# Varying a minibinder against a Bacillales nucleotidyltransferase domain

The target is a polymerase beta nucleotidyltransferase domain-containing protein from Bacillales, possibly a single domain of it.

Target sequence: MEHYSAGRDAILSSLKEVVTQELDSRHVRVYLFGSWAKGTEKQSSDIDLAIETERDLDASAWNRLLEAIEESTVPYHVDVVDLQSADPAFTRQVKREGLVWKDFTNV

Starting binder sequence: MRRYRRYARQPRFLRQYRVLRRFRPSGNAREDFRVFIRAFRELLQAGFPGAFDLYLEIRDIYKNDRERLIREARRIARRIRRLFEEVMQ

The two are predicted to dock like this:
């Protein structure tokens, strides 16, 4: 438990750092959700992220985010969901159950 | 029957195995680690025990001693390849 927990935390911290640095200047909120947020992940589980925006991120911003995740040290597949394109029930579930990794900026 | 053999039939798993079999050190830690991380993703997806611990070891080398990663790249690739072969048996 402790060894897996420390490794798990290091991976999540690395991913959080990559995502928040890439989105630092953007007015978006980032959630970790799914099994990794609940602590029920298996070794084969994907990491699930959701992005909440008030306005769409352009394709360049999305591509840079996905590329940054791909070039990271994170050894799991990462699924990134755009809440702008998700149905409202899914969005409510993510907001209820997800962990906020980055909040909207004041600026 | 091996509990991981079904996953070993996945094209992406076999592709990473072939990449490791043909691996040649590039002299660049980031390029070589990219090869290793992609391979680890498949081993972890298969649920193979011990893959996570080896990943952490290699990640620590990459983050703390990139010259060592370059120097040991062939040995590291061989260690990862052997895990693939265990999954495939």
């Amino acid at each position: 438990m402790e060894h897996y927990s420390a490794g798990r935390d290091a991976i999540l911290s690395s991913l959080k750092e990559v995502v928040t640095q890439e989105l630092d200047s953007r007015h978006v909120r980032v959630y970790l959700f799914g099994s990794w947020a609940k602590g029920t992940e298996k070794q084969s589980s994907d990491i699930d992220l959701a992005i909440e925006t008030e306005r769409d991120l352009d394709a360049s911003a999305w591509n840079r985010l996905l590329e940054a995740i791909e070039e990271s040290t994170v050894p799991y597949h990462v699924d990134v969901v755009d809440l702008q394109s998700a149905d409202p029930a899914f969005t409510r579930q993510v907001k209820r159950e997800g962990l906020v990794w980055k909040d909207f900026t004041n600026v | 029957m091996r509990r991981y053999r079904r996953y070993a039939r996945q094209p992406r798993f076999l592709r990473q195995y072939r990449v490791l079999r043909r691996f040649r050190p590039s002299g660049n830690a980031r390029e070589d680690f990219r090869v290793f991380i992609r391979a680890f993703r498949e081993l972890l997806q298969a649920g193979f025990p011990g893959a996570f611990d080896l990943y952490l070891e290699i990640r620590d080398i990459y983050k703390n001693d990139r010259e060592r990663l370059i120097r040991e790249a062939r040995r590291i690739a061989r260690r990862i390849r052997r895990l693939f072969e265990e999954v495939m048996q």

Every structure and every verdict on binding here comes from prediction, not measurement.

## 1. Q45N

Binder Q45, on helix 2, grazes target S44, D46 and H77. Shortened to asparagine, it gives a poorer predicted binder. The variant cannot be placed reliably on the target, so poorer reach is only a tentative explanation.

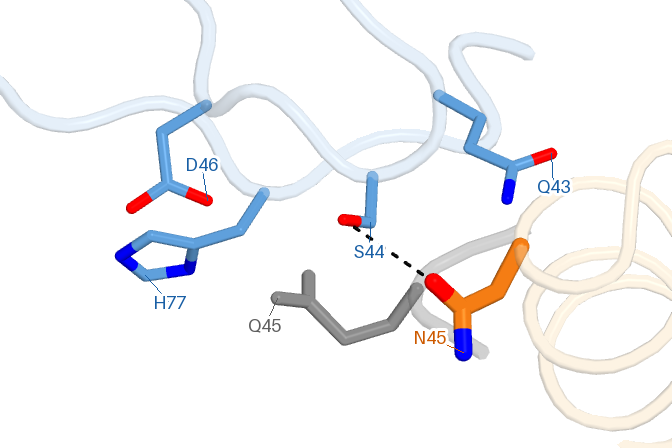
Q45N near target Q43, S44, D46 and H77, with the old side chain gray, the new one orange and target residues blue. Here and below, any dashes link polar atoms that lie close in one sampled model; the description keeps to bonds found in a majority of the models.

## 2. F40V

Binder F40, also on helix 2, makes only glancing contact with target P75. Valine here ranks far worse and leaves the binding geometry uncertain. So small a contact hardly explains the drop; the ring may instead support the binder's own fold.

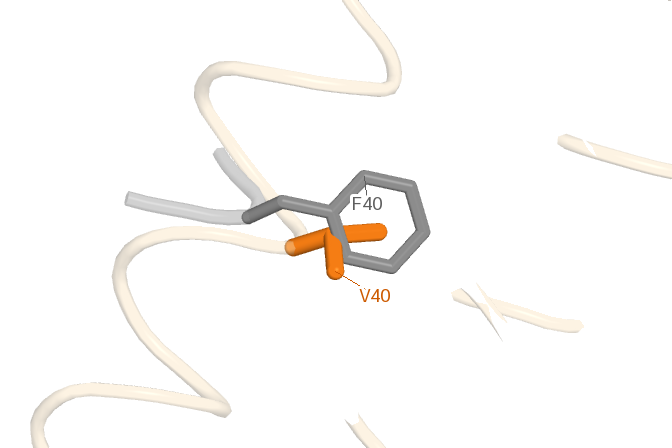
F40V, with no target residue close enough to draw.

## 3. F40L

The same ring, at the fringe of target P75, now becomes leucine. This mutation is predicted to be deleterious, and no dependable complex emerges. The penalty is milder than valine's, perhaps because leucine retains more bulk and suits a helix better.

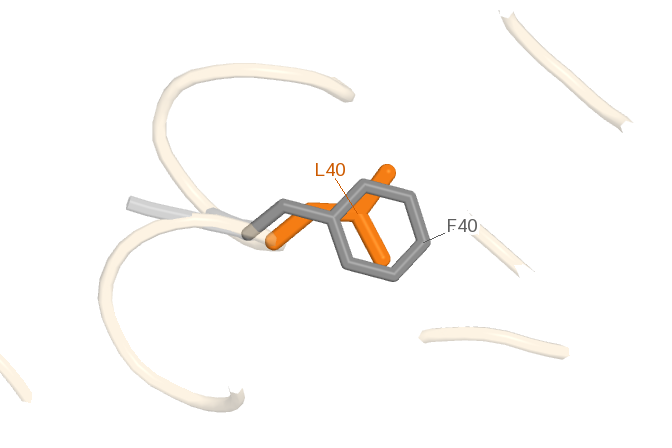
F40L, with no target residue within drawing distance.

## 4. Q16A/V19I/I37N

Binder Q16 and V19, on helix 1, have no consistent target contacts, whereas I37 on helix 2 rests against target T73, V74 and P75. The combination is inferior by the score, with no trustworthy placement. Putting a polar amide at a hydrophobic contact is the likeliest cause, though I37N is not tested alone.

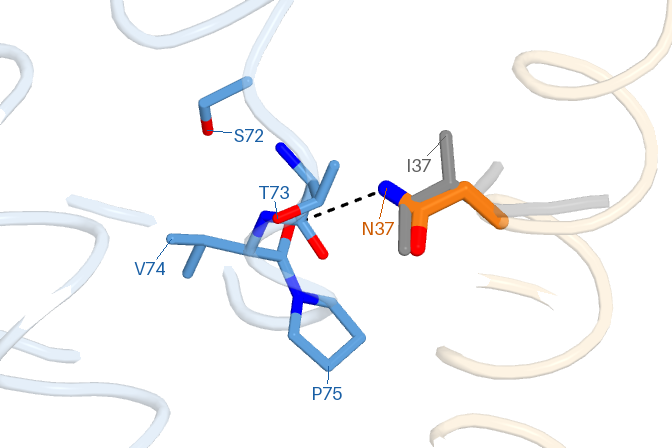
I37N beside target S72, T73, V74 and P75.

## 5. E42W

Binder E42, on helix 2, lightly brushes target H77. With tryptophan there, the design is expected to be a weaker binder, and the start remains the running best. The complex is too uncertain to interpret, although a bulky ring may be ill suited to a peripheral site.

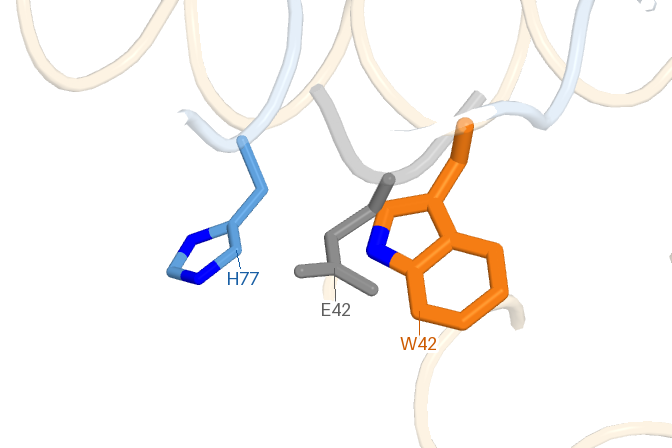
E42W next to target H77.

## 6. R41V

Binder R41, on helix 2, forms a salt bridge with target E70, hydrogen-bonds to the backbone of E70 and V74, and lies against P75 and Y76. Valine makes a far poorer predicted binder. No reliable arrangement is found, plausibly because valine has none of arginine's reach, charge or side-chain hydrogen-bond donors.

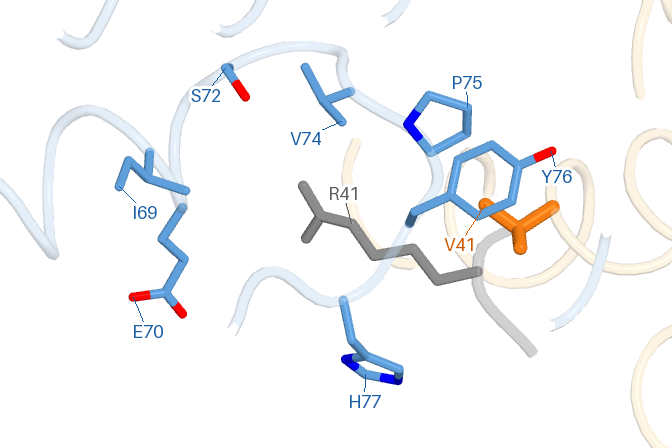
R41V among target E70, S72, V74, P75, Y76 and H77.

## 7. Q45R

Binder Q45, with its faint contacts to target S44, D46 and H77, now becomes arginine. The design ranks far better and becomes the running best.

R45 forms a salt bridge with target D46 and leans on H77, while binder Y55 gains packing against target T73. A long, positive side chain seems to turn a marginal contact into a useful one, which also fits the poor showing of the shorter asparagine.

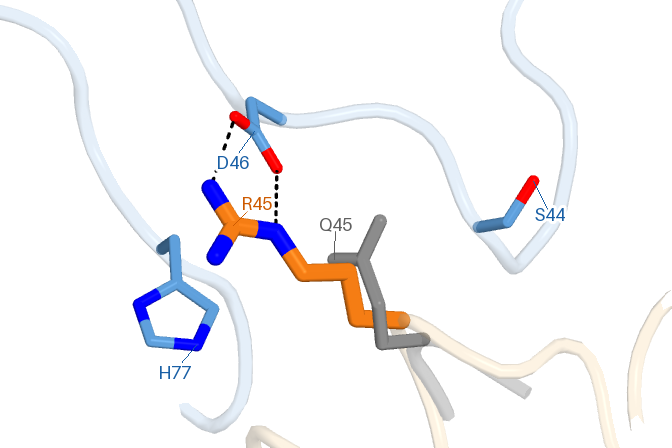
Q45R beside target S44, D46 and H77.

## 8. F52S

Binder F52, on helix 3, nestles against target G7, I11 and Y76. Serine is predicted to be deleterious. It hydrogen-bonds to target Q43, but the ring's packing disappears, and binder I37 loses contact with target V74 and P75. A small polar group apparently cannot make up for the lost hydrophobic surface.

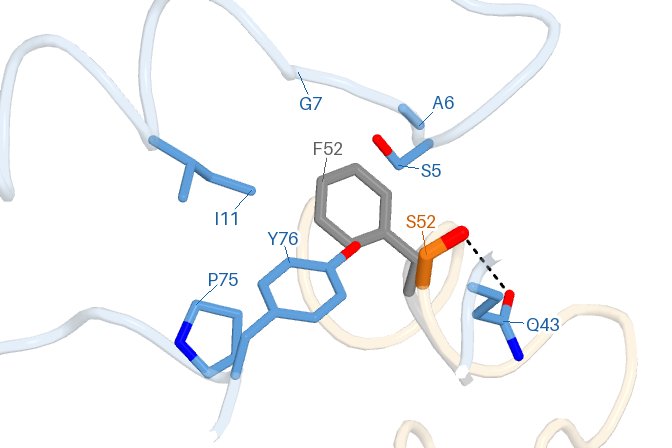
F52S with nearby target residues including G7, I11, Q43 and Y76.

## 9. R45Q/G47E/F52L

Binder R45 engages target D46 and H77, loop residue G47 skims target Q43 and S44, and F52 covers target G7, I11 and Y76. Changing all three gives a design that ranks worse.

Q45 keeps the H77 packing and bonds to the target's S44 backbone, and E47 also hydrogen-bonds to S44. However, the D46 salt bridge is gone, and L52 only grazes the target. These losses may outweigh the new bonds, but their effects cannot be separated.

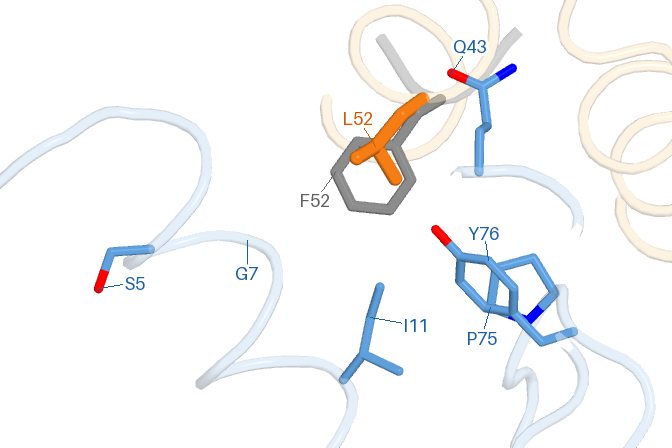
F52L near target G7, I11, Q43 and Y76.

## 10. F40I/R45Q/R82E

Binder F40 borders target P75, R45 pairs with target D46 and rests on H77, and R82 on helix 4 has no persistent target partner. This variant is expected to be a much weaker binder, and its placement is unresolved. The earlier replacements of F40 cast suspicion on isoleucine, which is β-branched like valine, but the other mutations may contribute.

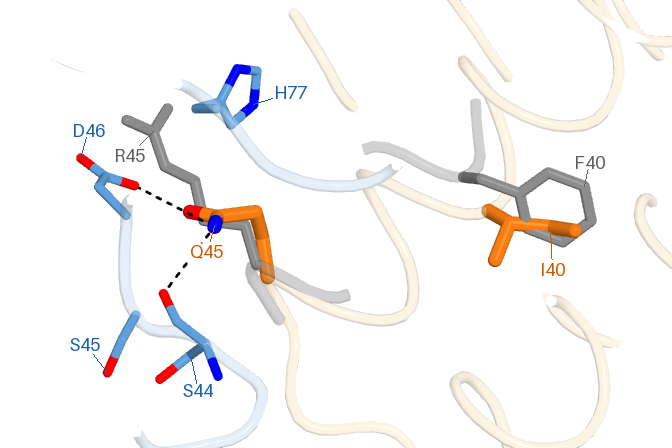
R45Q and F40I, with target S44, S45, D46 and H77.

## 11. G47D/F48H/K63E

In the binder's loop, G47 brushes target Q43 and S44, and the F48 backbone hydrogen-bonds to Q43. Binder K63, on helix 3, makes no lasting target contact. Together the mutations are predicted to be beneficial, and all three join R45 in the running best.

D47 adds a hydrogen bond to target Q43, H48 preserves the backbone bond, and E63 just reaches target T73. Firmer attachment to Q43 is a plausible reason, although no single mutation can take the credit.

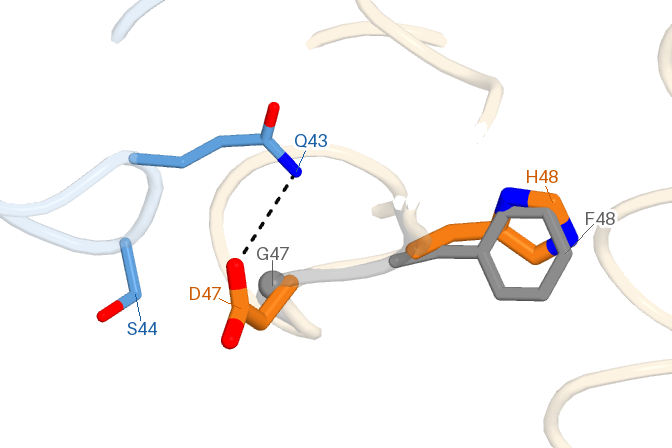
G47D and F48H beside target Q43 and S44.

## 12. V35Y/F40I/R45E

Along binder helix 2, V35 has no regular target partner, F40 grazes target P75, and R45 contacts target D46 and H77. The triple mutant is far inferior by the score.

Neither Y35 nor I40 engages the target consistently. E45 packs and hydrogen-bonds with target H77, but the salt bridge is lost, as are binder R41's bonds to the target backbone at E70 and S72. Repulsion from D46 and removal of the F40 ring could both matter.

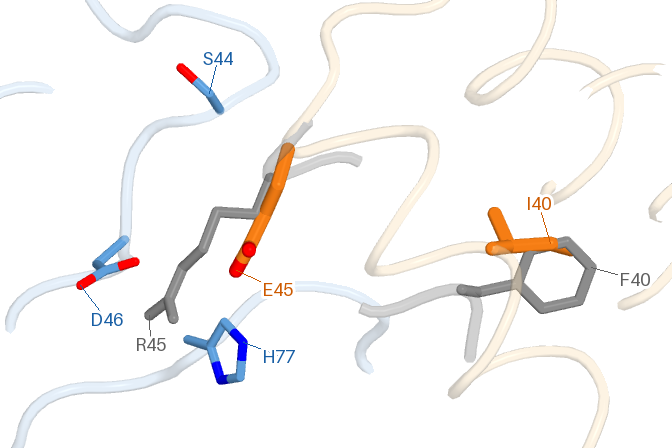
R45E and F40I, with target S44, D46 and H77.

## 13. R5K/R34E/R59M

Binder loop residue R5 has no stable target contact, R34 on helix 2 packs and forms a salt bridge with target E71, and R59 on helix 3 lies against target T73. The set is predicted to be neutral and is not carried forward.

E34 scarcely meets E71, while M59 maintains the T73 packing. Neither interface arginine's charge appears essential, although a gain could be masking a loss.

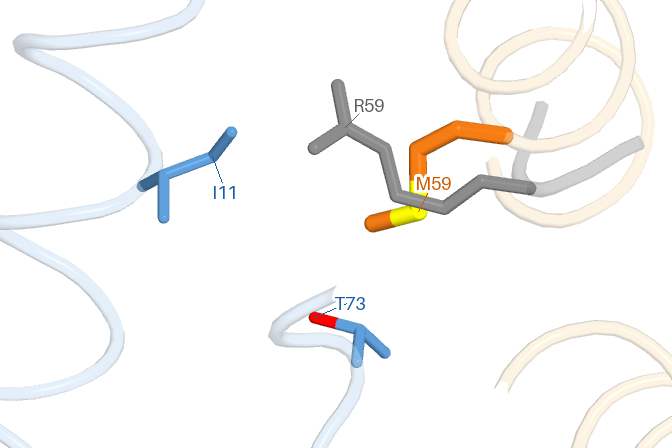
R59M near target I11 and T73.

## 14. R41V/R45K/H48Y

Binder R41 pairs with target E70, bonds to the backbone of E70, S72 and V74, and lies along P75, Y76 and H77. Binder R45 engages target D46 and H77, and H48 bonds through its backbone to target Q43. The variant ranks far worse.

K45 retains the salt bridge and Y48 the backbone bond, but V41 touches only P75. Given trial 6, losing R41 is probably the main cost.

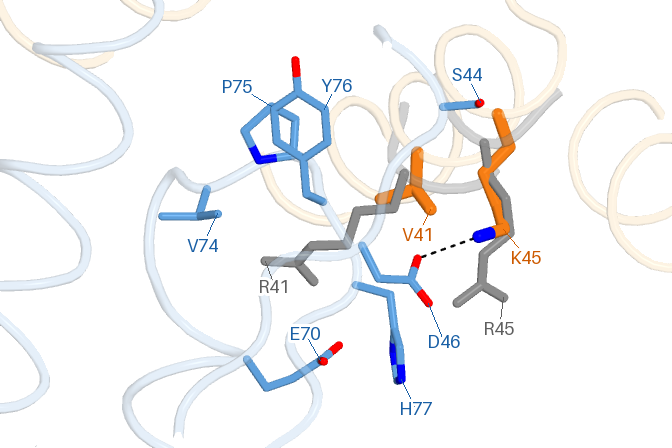
R41V and R45K, with target residues including D46, E70, V74, P75 and H77.

## 15. L44E

Binder L44, on helix 2, sits against target Q43, P75 and Y76. Glutamate is predicted to be strongly deleterious.

E44 hydrogen-bonds to target S44 and Y76 but leaves P75. The binder shifts, I37 loses its contact with target T73, and R41 loses its bond to the target's E70 backbone. Burying a carboxylate probably costs more than the new hydrogen bonds repay.

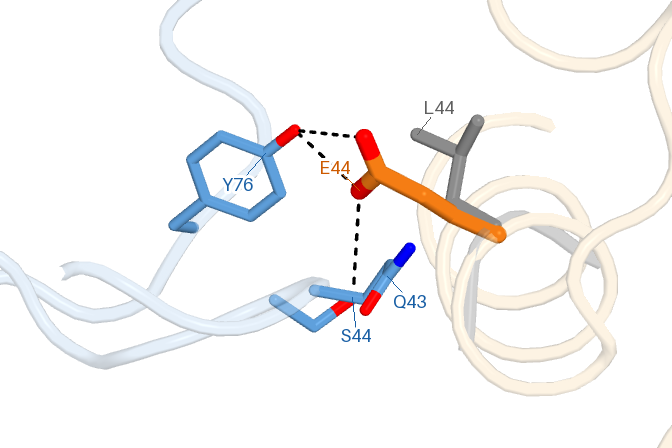
L44E near target Q43, S44 and Y76, with the old binder laid onto the new pose.

## 16. R59L

Binder R59 rests against target T73, with no hydrogen bond to it in the running best. Leucine gives a better predicted binder, which becomes the running best.

L59 packs against the same residue, so the contacts alone do not explain the gain. Leucine may supply that packing with less flexibility and no charge to desolvate, a reading compatible with methionine's apparent tolerance here.

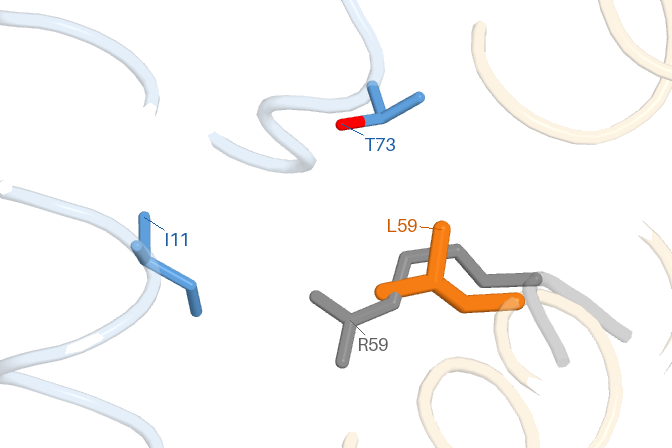
R59L beside target I11 and T73.

## 17. D47H

Binder D47 hydrogen-bonds to target Q43 from the loop. With histidine in its place, the design ranks worse. H47 merely skirts target K42, Q43 and S45, and binder L44 and H48 both lose their Q43 contacts. This suggests that aspartate helps position the surrounding segment.

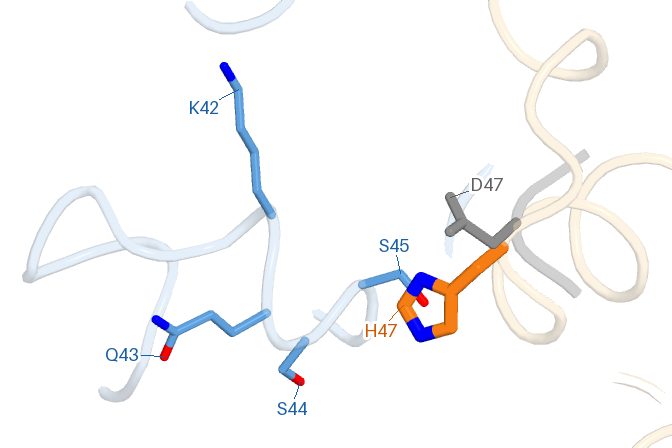
D47H near target K42, Q43, S44 and S45.

## 18. R41M

Binder R41 combines polar bonds to target E70, S72 and V74 with packing along P75, Y76 and H77. The methionine variant is expected to be a weaker binder.

M41 preserves the packing but cannot make those polar bonds. Its penalty is milder than valine's was in the starting design, suggesting that arginine's long stem and its charged tip both contribute.

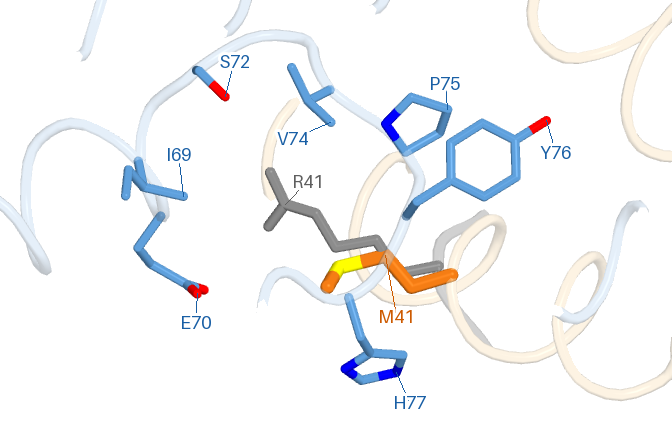
R41M among target E70, S72, V74, P75, Y76 and H77.

## 19. V19E/R45Q/G50N

Binder V19 on helix 1 and G50 on helix 3 lack consistent target contacts, while R45 meets target D46 and H77. The combination ranks about the same, leaving the running best unchanged.

Q45 keeps the H77 packing without the salt bridge, and neither E19 nor N50 gains a target partner. The contacts do not explain this tolerance after trial 7's large gain. The mutations adopted since then may make the bridge less important, or E19 and N50 may compensate indirectly.

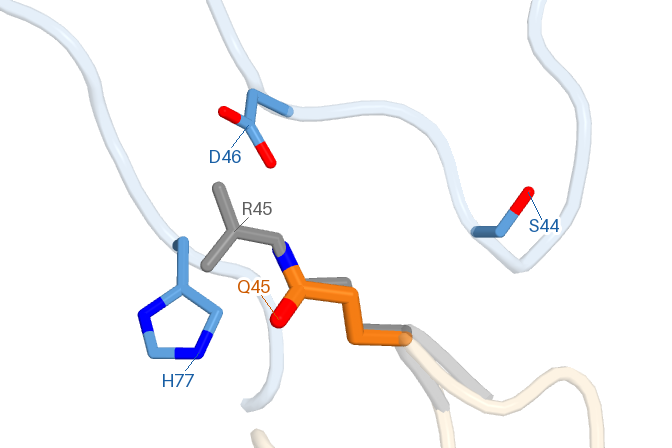
R45Q beside target S44, D46 and H77.

## The overall best design

The best design comes from trial 16. It carries Q45R/G47D/F48H/R59L/K63E, ranks far better than the start, and has a confidently predicted interface.

Final binder sequence: MRRYRRYARQPRFLRQYRVLRRFRPSGNAREDFRVFIRAFRELLRADHPGAFDLYLEILDIYENDRERLIREARRIARRIRRLFEEVMQ

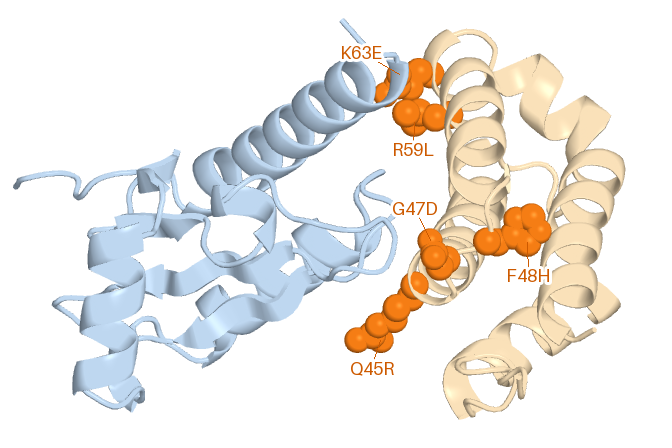
The whole final complex, with the target pale blue, the binder pale orange and side chains that differ from the start as orange spheres.

## What this target wants from a binder

The predictions favor a binder whose helix 2 follows the target from E70 to H77. Arginine at binder position 41 is central, supplying a salt bridge, hydrogen bonds to the target backbone and packing. Around it they favor hydrophobic I37 and L44 against target P75 and its neighbors, and aromatic F52 against target Y4, G7 and I11. Binder F40 is worth keeping despite its slight contact.

At binder position 45, arginine facing target D46 is favored, though glutamine is tolerated in one later combination. Aspartate at binder position 47 suits target Q43, and leucine at 59 suits target T73. Binder position 48 bonds through its backbone, a contact that phenylalanine, histidine and tyrosine all preserve.

The predictions disfavor uncharged replacements for binder R41, smaller side chains at 40 or 52, tryptophan at 42, glutamate at 44, asparagine at 45 and histidine at 47. A polar residue at 37 and an acid at 45 also look unfavorable, though that evidence comes only from combined mutations. In these models, a new hydrogen bond does not make up for lost hydrophobic packing.